The target is a DUF6924 domain-containing protein from Micromonosporaceae.

Target sequence: MSDDFDPESDSALVFRADFVHQAEWEAVRAAIEAPEDDEFLAYVQFVENRKYEGLTAARLLEIEAGKMGGFAFIVDTETLTNPEHPVLVVNLNNWSEDDDDDADDGDDDEIHGEQDSRYGETFRVIPDAMWSVENNLSLANMDWEDFADSVGADGVFRGF

Starting minibinder sequence: SLSEAKLIRMISVLLVNLPIQARMIEAARGDSERFKKLVNRYYMTQYDVRQLQKMLEEVRAAQ

Co-folded model of the target and the binder:
Amino acid sequence: MSDDFDPESDSALVFRADFVHQAEWEAVRAAIEAPEDDEFLAYVQFVENRKYEGLTAARLLEIEAGKMGGFAFIVDTETLTNPEHPVLVVNLNNWSEDDDDDADDGDDDEIHGEQDSRYGETFRVIPDAMWSVENNLSLANMDWEDFADSVGADGVFRGF
Amino acid sequence: SLSEAKLIRMISVLLVNLPIQARMIEAARGDSERFKKLVNRYYMTQYDVRQLQKMLEEVRAAQ
């Protein structure tokens, strides 16, 4: 049993990947929990286990924690050292039809393993805009590409 | 940046989903924390509709 996060919660995971910049971590966490420019909040749970130090999107795709939802956030060194604190967002939607569909005639079309073509892709989001990403992806109001294609030239989503 | 066609599609999807979210809110009566969360999500969706509509107007005005 992982003590890192509550697997029964529907809150999106925010992984801490940098344990060097403590003051900056505390500032970013506070900004996520109480953004100054918007009264809306992303519904998140923070994962602060040191075993995730240096966590990358690529590594997240391979570990059990990366299989808990359709997306997750990573607070890494770039987040902590950039004044806008751009949080990494990882597409974890490994869409697959490996659950069998009802075989009408016993002739099961084994449609397996069609991954989302953008699985493992990332973009960044400032804390003030995390609520929009979290809300709309969690509710399937928008697709991944709606955000990934709305980033600025620097790859950062700052809101609609 | 988002095209006019993409903005129209995104707005349309959110507008279709607002009544669905409203039914989720109704179903959550009796669970005050879940109810409050779902109401907040509904307002978040409404806000994004308004922002996308503003972007759509800007795109149209630039044509």

All structures and binding effects described here are computed rather than measured, and may be mistaken.

## Trial 1: Leu14

Glutamine in place of Leu14, in the binder's first helix, is predicted to reduce binding sharply. Leucine rests against target Asn141 and Met142, whereas glutamine only hydrogen-bonds to Asn141. The binder shifts, and its Asn17 loses a hydrogen bond to Asn141. A new polar contact apparently cannot replace the nonpolar fit against Met142.

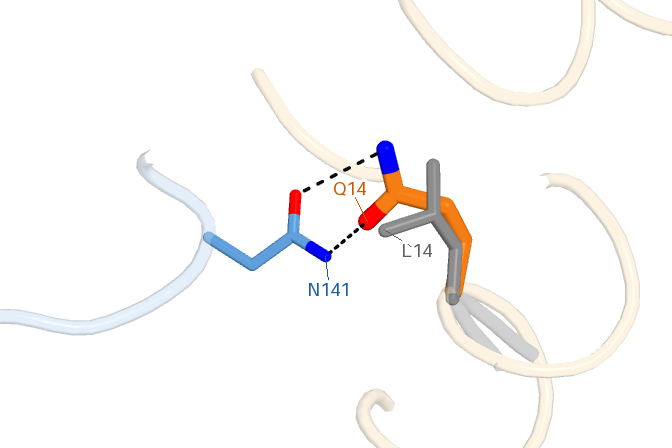
Glutamine (orange) in place of Leu14 (gray), with target Asn141 (blue). The close-ups each come from a single predicted structure, whose polar contacts are dashed; the description keeps to bonds found in a majority of the models.

## Trial 2: Thr45

For serine in place of Thr45, in the second helix, the computed binding outlook is neutral. Threonine hydrogen-bonds to target Asn135 and Asn141, while serine makes no lasting contact. The binder moves and gains salt bridges from its Arg9 and Arg41 to target Glu134 and Asp143, which may offset the loss. The substitution is not kept.

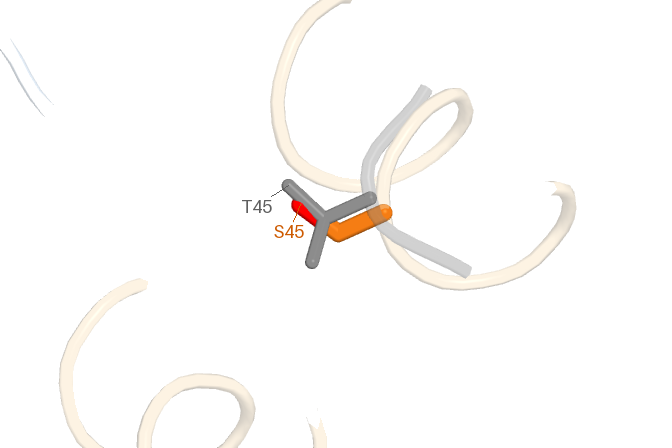
Serine in place of Thr45, with no target residue near enough to show.

## Trial 3: Arg41

With aspartate in place of Arg41, in the second helix, the binder is expected to hold the target far less firmly. Arginine lies against target Tyr43, Asn135 and Leu139, hydrogen-bonds to Asn135 and forms a salt bridge with Glu134. Aspartate loses all of this and, in a shifted pose, sits near target Asp143 and Asp146, which probably repel it.

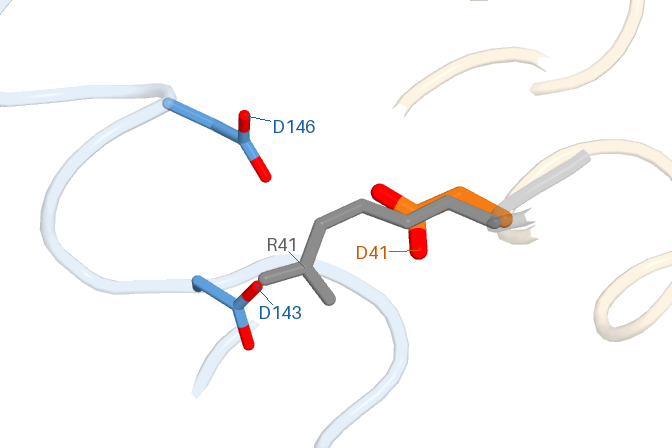
Aspartate in place of Arg41, with target Asp143 and Asp146.

## Trial 4: Gln21

Lysine in place of Gln21, in the first helix, lowers predicted binding. Glutamine touches target Leu139 and hydrogen-bonds to Asn141. Lysine still bonds to Asn141, now including its backbone, but leaves Leu139 for Met142. The binder shifts and its Asn17 releases Asn141, so the disruption may outweigh the new contacts.

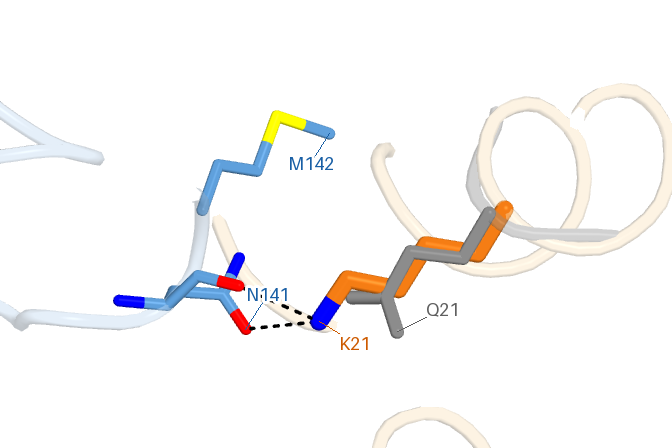
Lysine in place of Gln21, with target Asn141 and Met142.

## Trial 5: Lys37

The modelled binding outlook for glutamate in place of Lys37, in the second helix, is strongly positive. Both side chains lie against target Tyr43, but glutamate gives up lysine's salt bridge with target Asp10. The contacts do not explain the gain, although they suggest that this bridge is dispensable. The variant becomes the best design so far, and Glu37 is carried forward.

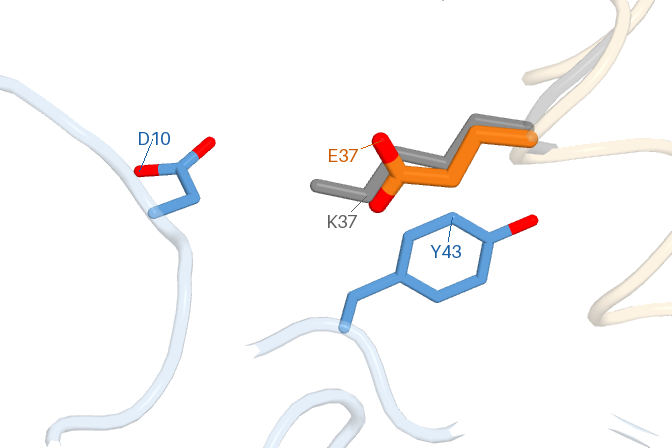
Glutamate in place of Lys37, with target Asp10 and Tyr43.

## Trial 6: Lys6

With arginine in place of Lys6, in the first helix, the modelled hold on the target is much weaker than in the best design so far. Lysine touches target Asp146 and pairs with Asp149. Arginine instead pairs with target Asp10, with the binder in a different orientation. Positive charge alone seems insufficient to preserve the arrangement.

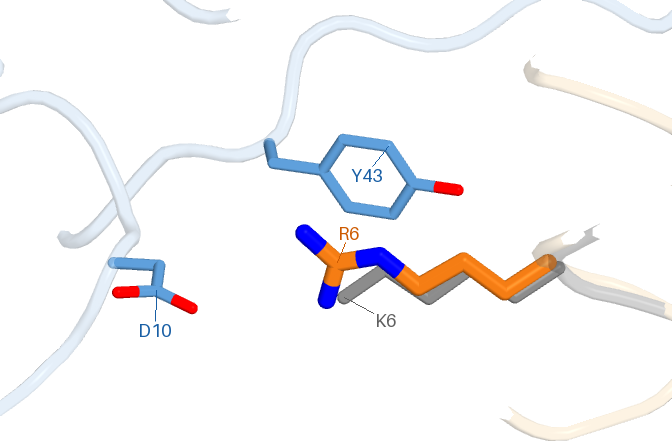
Arginine in place of Lys6, with target Asp10 and Tyr43.

## Trial 7: Met10 and Arg41

Glycine in place of Met10, together with leucine in place of Arg41, is predicted to reduce binding greatly. First-helix Met10 ordinarily covers target Met142, Asp146 and Phe160. Glycine has no side chain to do so and tends to destabilize helices, while leucine cannot reproduce arginine's polar bonds. The variant cannot be placed reliably on the target, and the two effects cannot be separated.

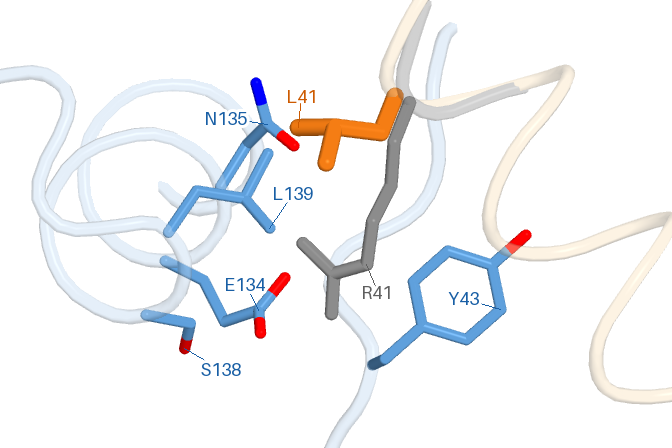
Leucine in place of Arg41, laid onto the earlier pose, with target Tyr43, Glu134, Asn135, Ser138 and Leu139.

## Trial 8: Gln21 and Arg41

For leucine in place of Gln21 and lysine in place of Arg41, the computed binding outlook is strongly negative. The binder docks differently. Its Leu21 meets target Met142 instead of Leu139 and Asn141, and its Lys41 pairs with target Asp143 and Asp146 instead of Glu134. Either substitution could be responsible, since both give up hydrogen bonds to the target's asparagines.

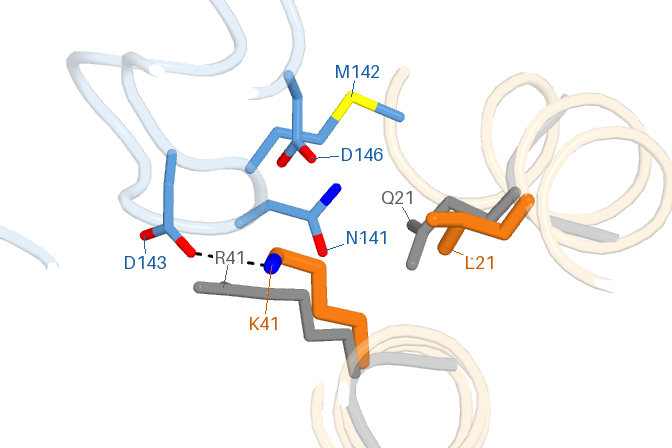
Leucine in place of Gln21 and lysine in place of Arg41, with target Asn141, Met142, Asp143 and Asp146.

## Trial 9: Gln51

With asparagine in place of Gln51, in the second helix, the binder is expected to hold the target about as firmly. Both amides touch target Phe160, so the shorter one appears to serve equally well. The best design so far retains Gln51.

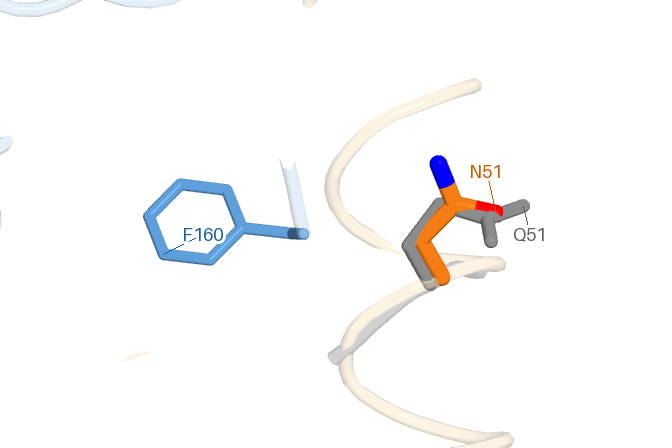
Asparagine in place of Gln51, with target Phe160.

## Trial 10: Leu52

Glutamate in place of Leu52, in the second helix, is predicted to weaken binding. Leucine sits against target Phe160, whereas glutamate finds no stable partner and the binder adopts another pose. A charged group is probably a poor match for this aromatic ring.

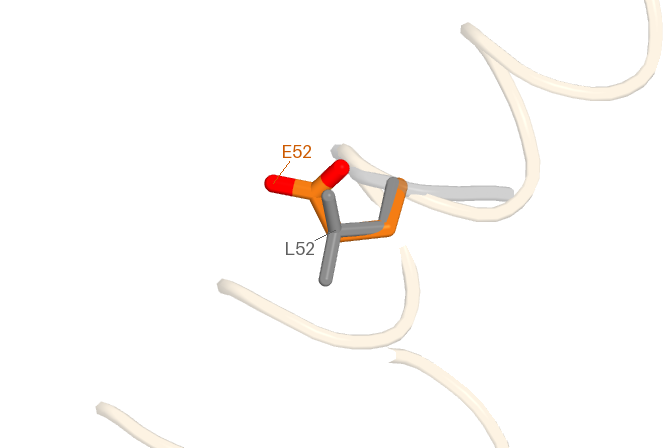
Glutamate in place of Leu52, with no target residue near enough to show.

## Trial 11: Tyr43 and Met44

The modelled binding outlook for leucine in place of binder Tyr43 and tyrosine in place of Met44 is very unfavorable. Both original second-helix residues touch target Phe40, and Met44 also reaches target Leu41, Trp131 and Asn135. Neither replacement keeps a consistent contact, and the binder docks in another way. A rigid ring may fit poorly at position 44, but losing the ring at 43 could matter as much.

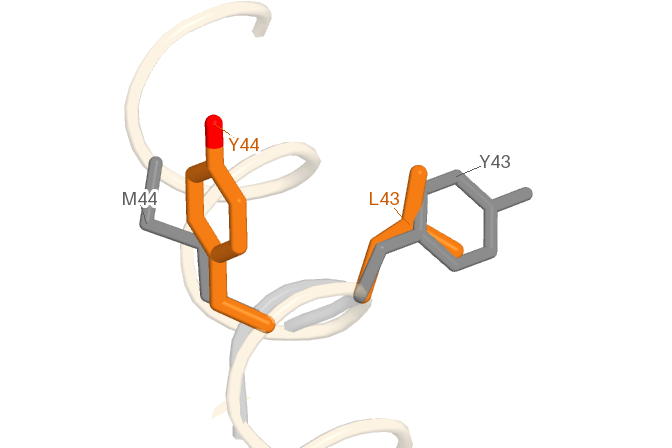
Leucine in place of binder Tyr43 and tyrosine in place of Met44, with no target residue near enough to show.

## Trial 12: Val13 and Met44

With arginine in place of Val13 and alanine in place of Met44, the binder is predicted to hold the target more firmly. Valine, in the first helix, only grazes target Asn141. Arginine lies along target Asn141 and Met142, hydrogen-bonds to the backbone of Ala140 and Asn141, and forms a salt bridge with Asp143. Of methionine's partners, alanine keeps only target Trp131.

Arginine's reach and charge plausibly suit this acidic loop, but neither substitution is tested alone. Both are carried forward with Glu37 in the new best design so far.

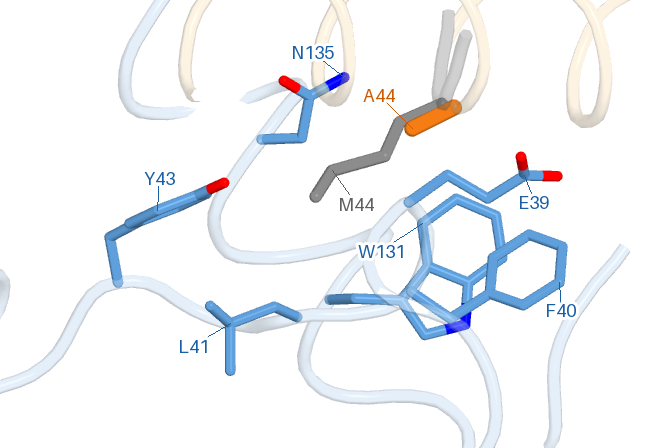
Alanine in place of Met44, with target Glu39, Phe40, Leu41, Tyr43, Trp131 and Asn135.

## Trial 13: Met10 and Asn17

Asparagine in place of Met10 and histidine in place of Asn17, both in the first helix, reduce predicted binding relative to the best design so far. Asn10 still touches target Met142 and hydrogen-bonds to Asp146, but no longer reaches Phe160. His17 preserves the hydrogen bond to target Asn141, while binder Leu14 loses touch with target Met142. Reduced nonpolar contact may be the cause, though neither substitution is isolated.

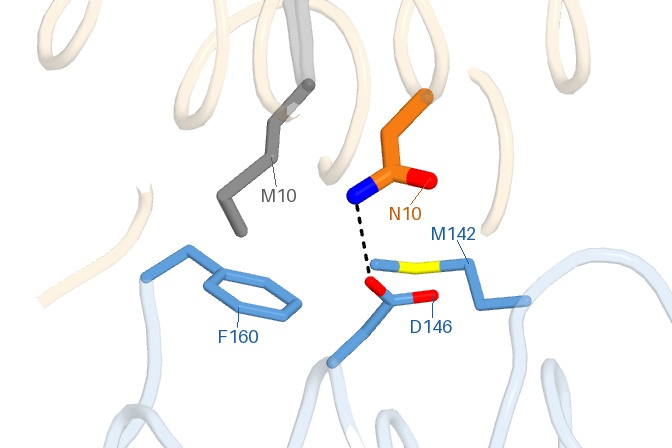
Asparagine in place of Met10, with target Met142, Asp146 and Phe160.

## Trial 14: Leu14 and Gln21

For tyrosine in place of Leu14 and leucine in place of Gln21, the predicted binding outlook is strongly negative. Tyrosine loses target Met142 and only brushes Asn141. Leu21 stays against target Leu139 but cannot hydrogen-bond to Asn141. Binder Arg13 and Thr45 also lose hydrogen bonds, to the target's Asn141 backbone and Asn135 respectively, suggesting that the pair disturbs the surrounding network.

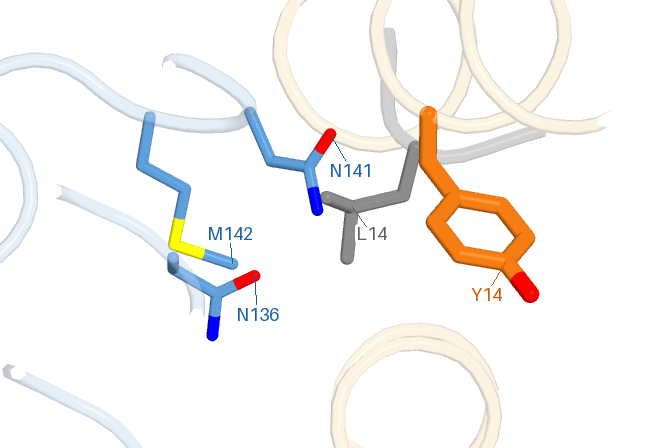
Tyrosine in place of Leu14, with target Asn136, Asn141 and Met142.

## Trial 15: Asp48 and Gln51

With proline in place of Asp48 and aspartate in place of Gln51, the computed hold on the target is far weaker. Asp48, in the second helix, touches target Trp131 and Phe160 and hydrogen-bonds to Ser132 and Asn136. Proline keeps only Trp131, and binder Asp51 loses target Phe160. Proline may also distort the helix, though its share of the loss is unknown.

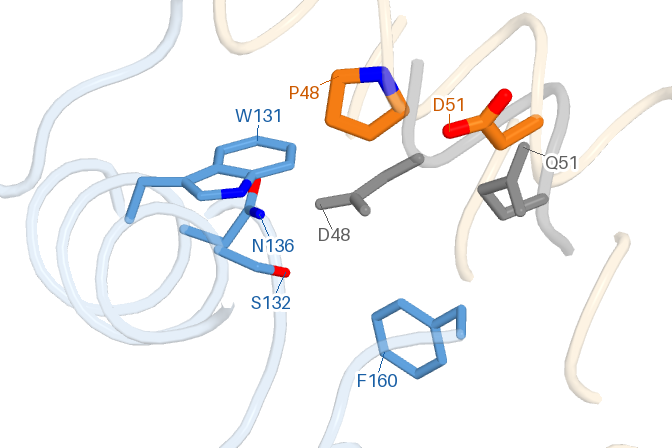
Proline in place of Asp48 and aspartate in place of Gln51, with target Trp131, Ser132, Asn136 and Phe160.

## Trial 16: Gln21

Glutamate in place of Gln21 leaves predicted binding about the same. Similar in shape to glutamine, it keeps both the contact with target Leu139 and the hydrogen bond to Asn141. These contacts seem to matter more here than a neutral charge. The substitution is not kept.

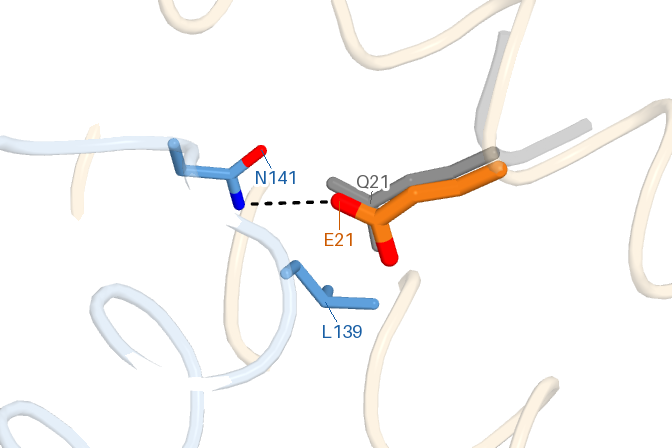
Glutamate in place of Gln21, with target Leu139 and Asn141.

## Final design

The best design overall comes from trial 12, with arginine in place of Val13, glutamate in place of Lys37 and alanine in place of Met44. Its interface is modelled with confidence, and it is predicted to bind far better than the starting design.

Final sequence: SLSEAKLIRMISRLLVNLPIQARMIEAARGDSERFKELVNRYYATQYDVRQLQKMLEEVRAAQ

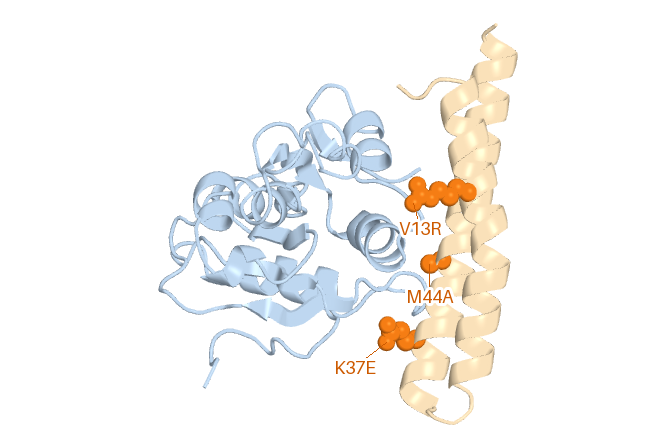
The final complex, with the target pale blue, the binder pale orange and the substituted side chains as orange spheres.

## What the target wants

On the binder's first helix, the predictions favor nonpolar Met10 and Leu14 against target Met142, and Lys6 facing target Asp146 and Asp149. Target Asn141 is a hub for hydrogen bonds from binder Arg13, Asn17 and Gln21, with glutamate also acceptable at position 21. The support for Arg13, which also reaches target Asp143, comes only in combination with Ala44.

On the second helix, they favor Glu37 beside target Tyr43, Arg41 spanning target Tyr43, Glu134, Asn135 and Leu139, and Asp48 bonding to target Ser132 and Asn136. Binder Tyr47 and the small Ala44 meet target Trp131, while Leu52, Met55 and an amide at position 51 surround target Phe160. Position 45 tolerates serine as well as threonine.

The predictions argue against glutamine at binder position 14, lysine at 21, acidic residues at 41 or 52, and even the conservative arginine at 6. Glycine or asparagine at 10, tyrosine at 14 or 44, leucine at 21 and proline at 48 are also suspect, though tested only in pairs. New salt bridges or hydrogen bonds bring no predicted gain in the trials where the binder leaves its original pose.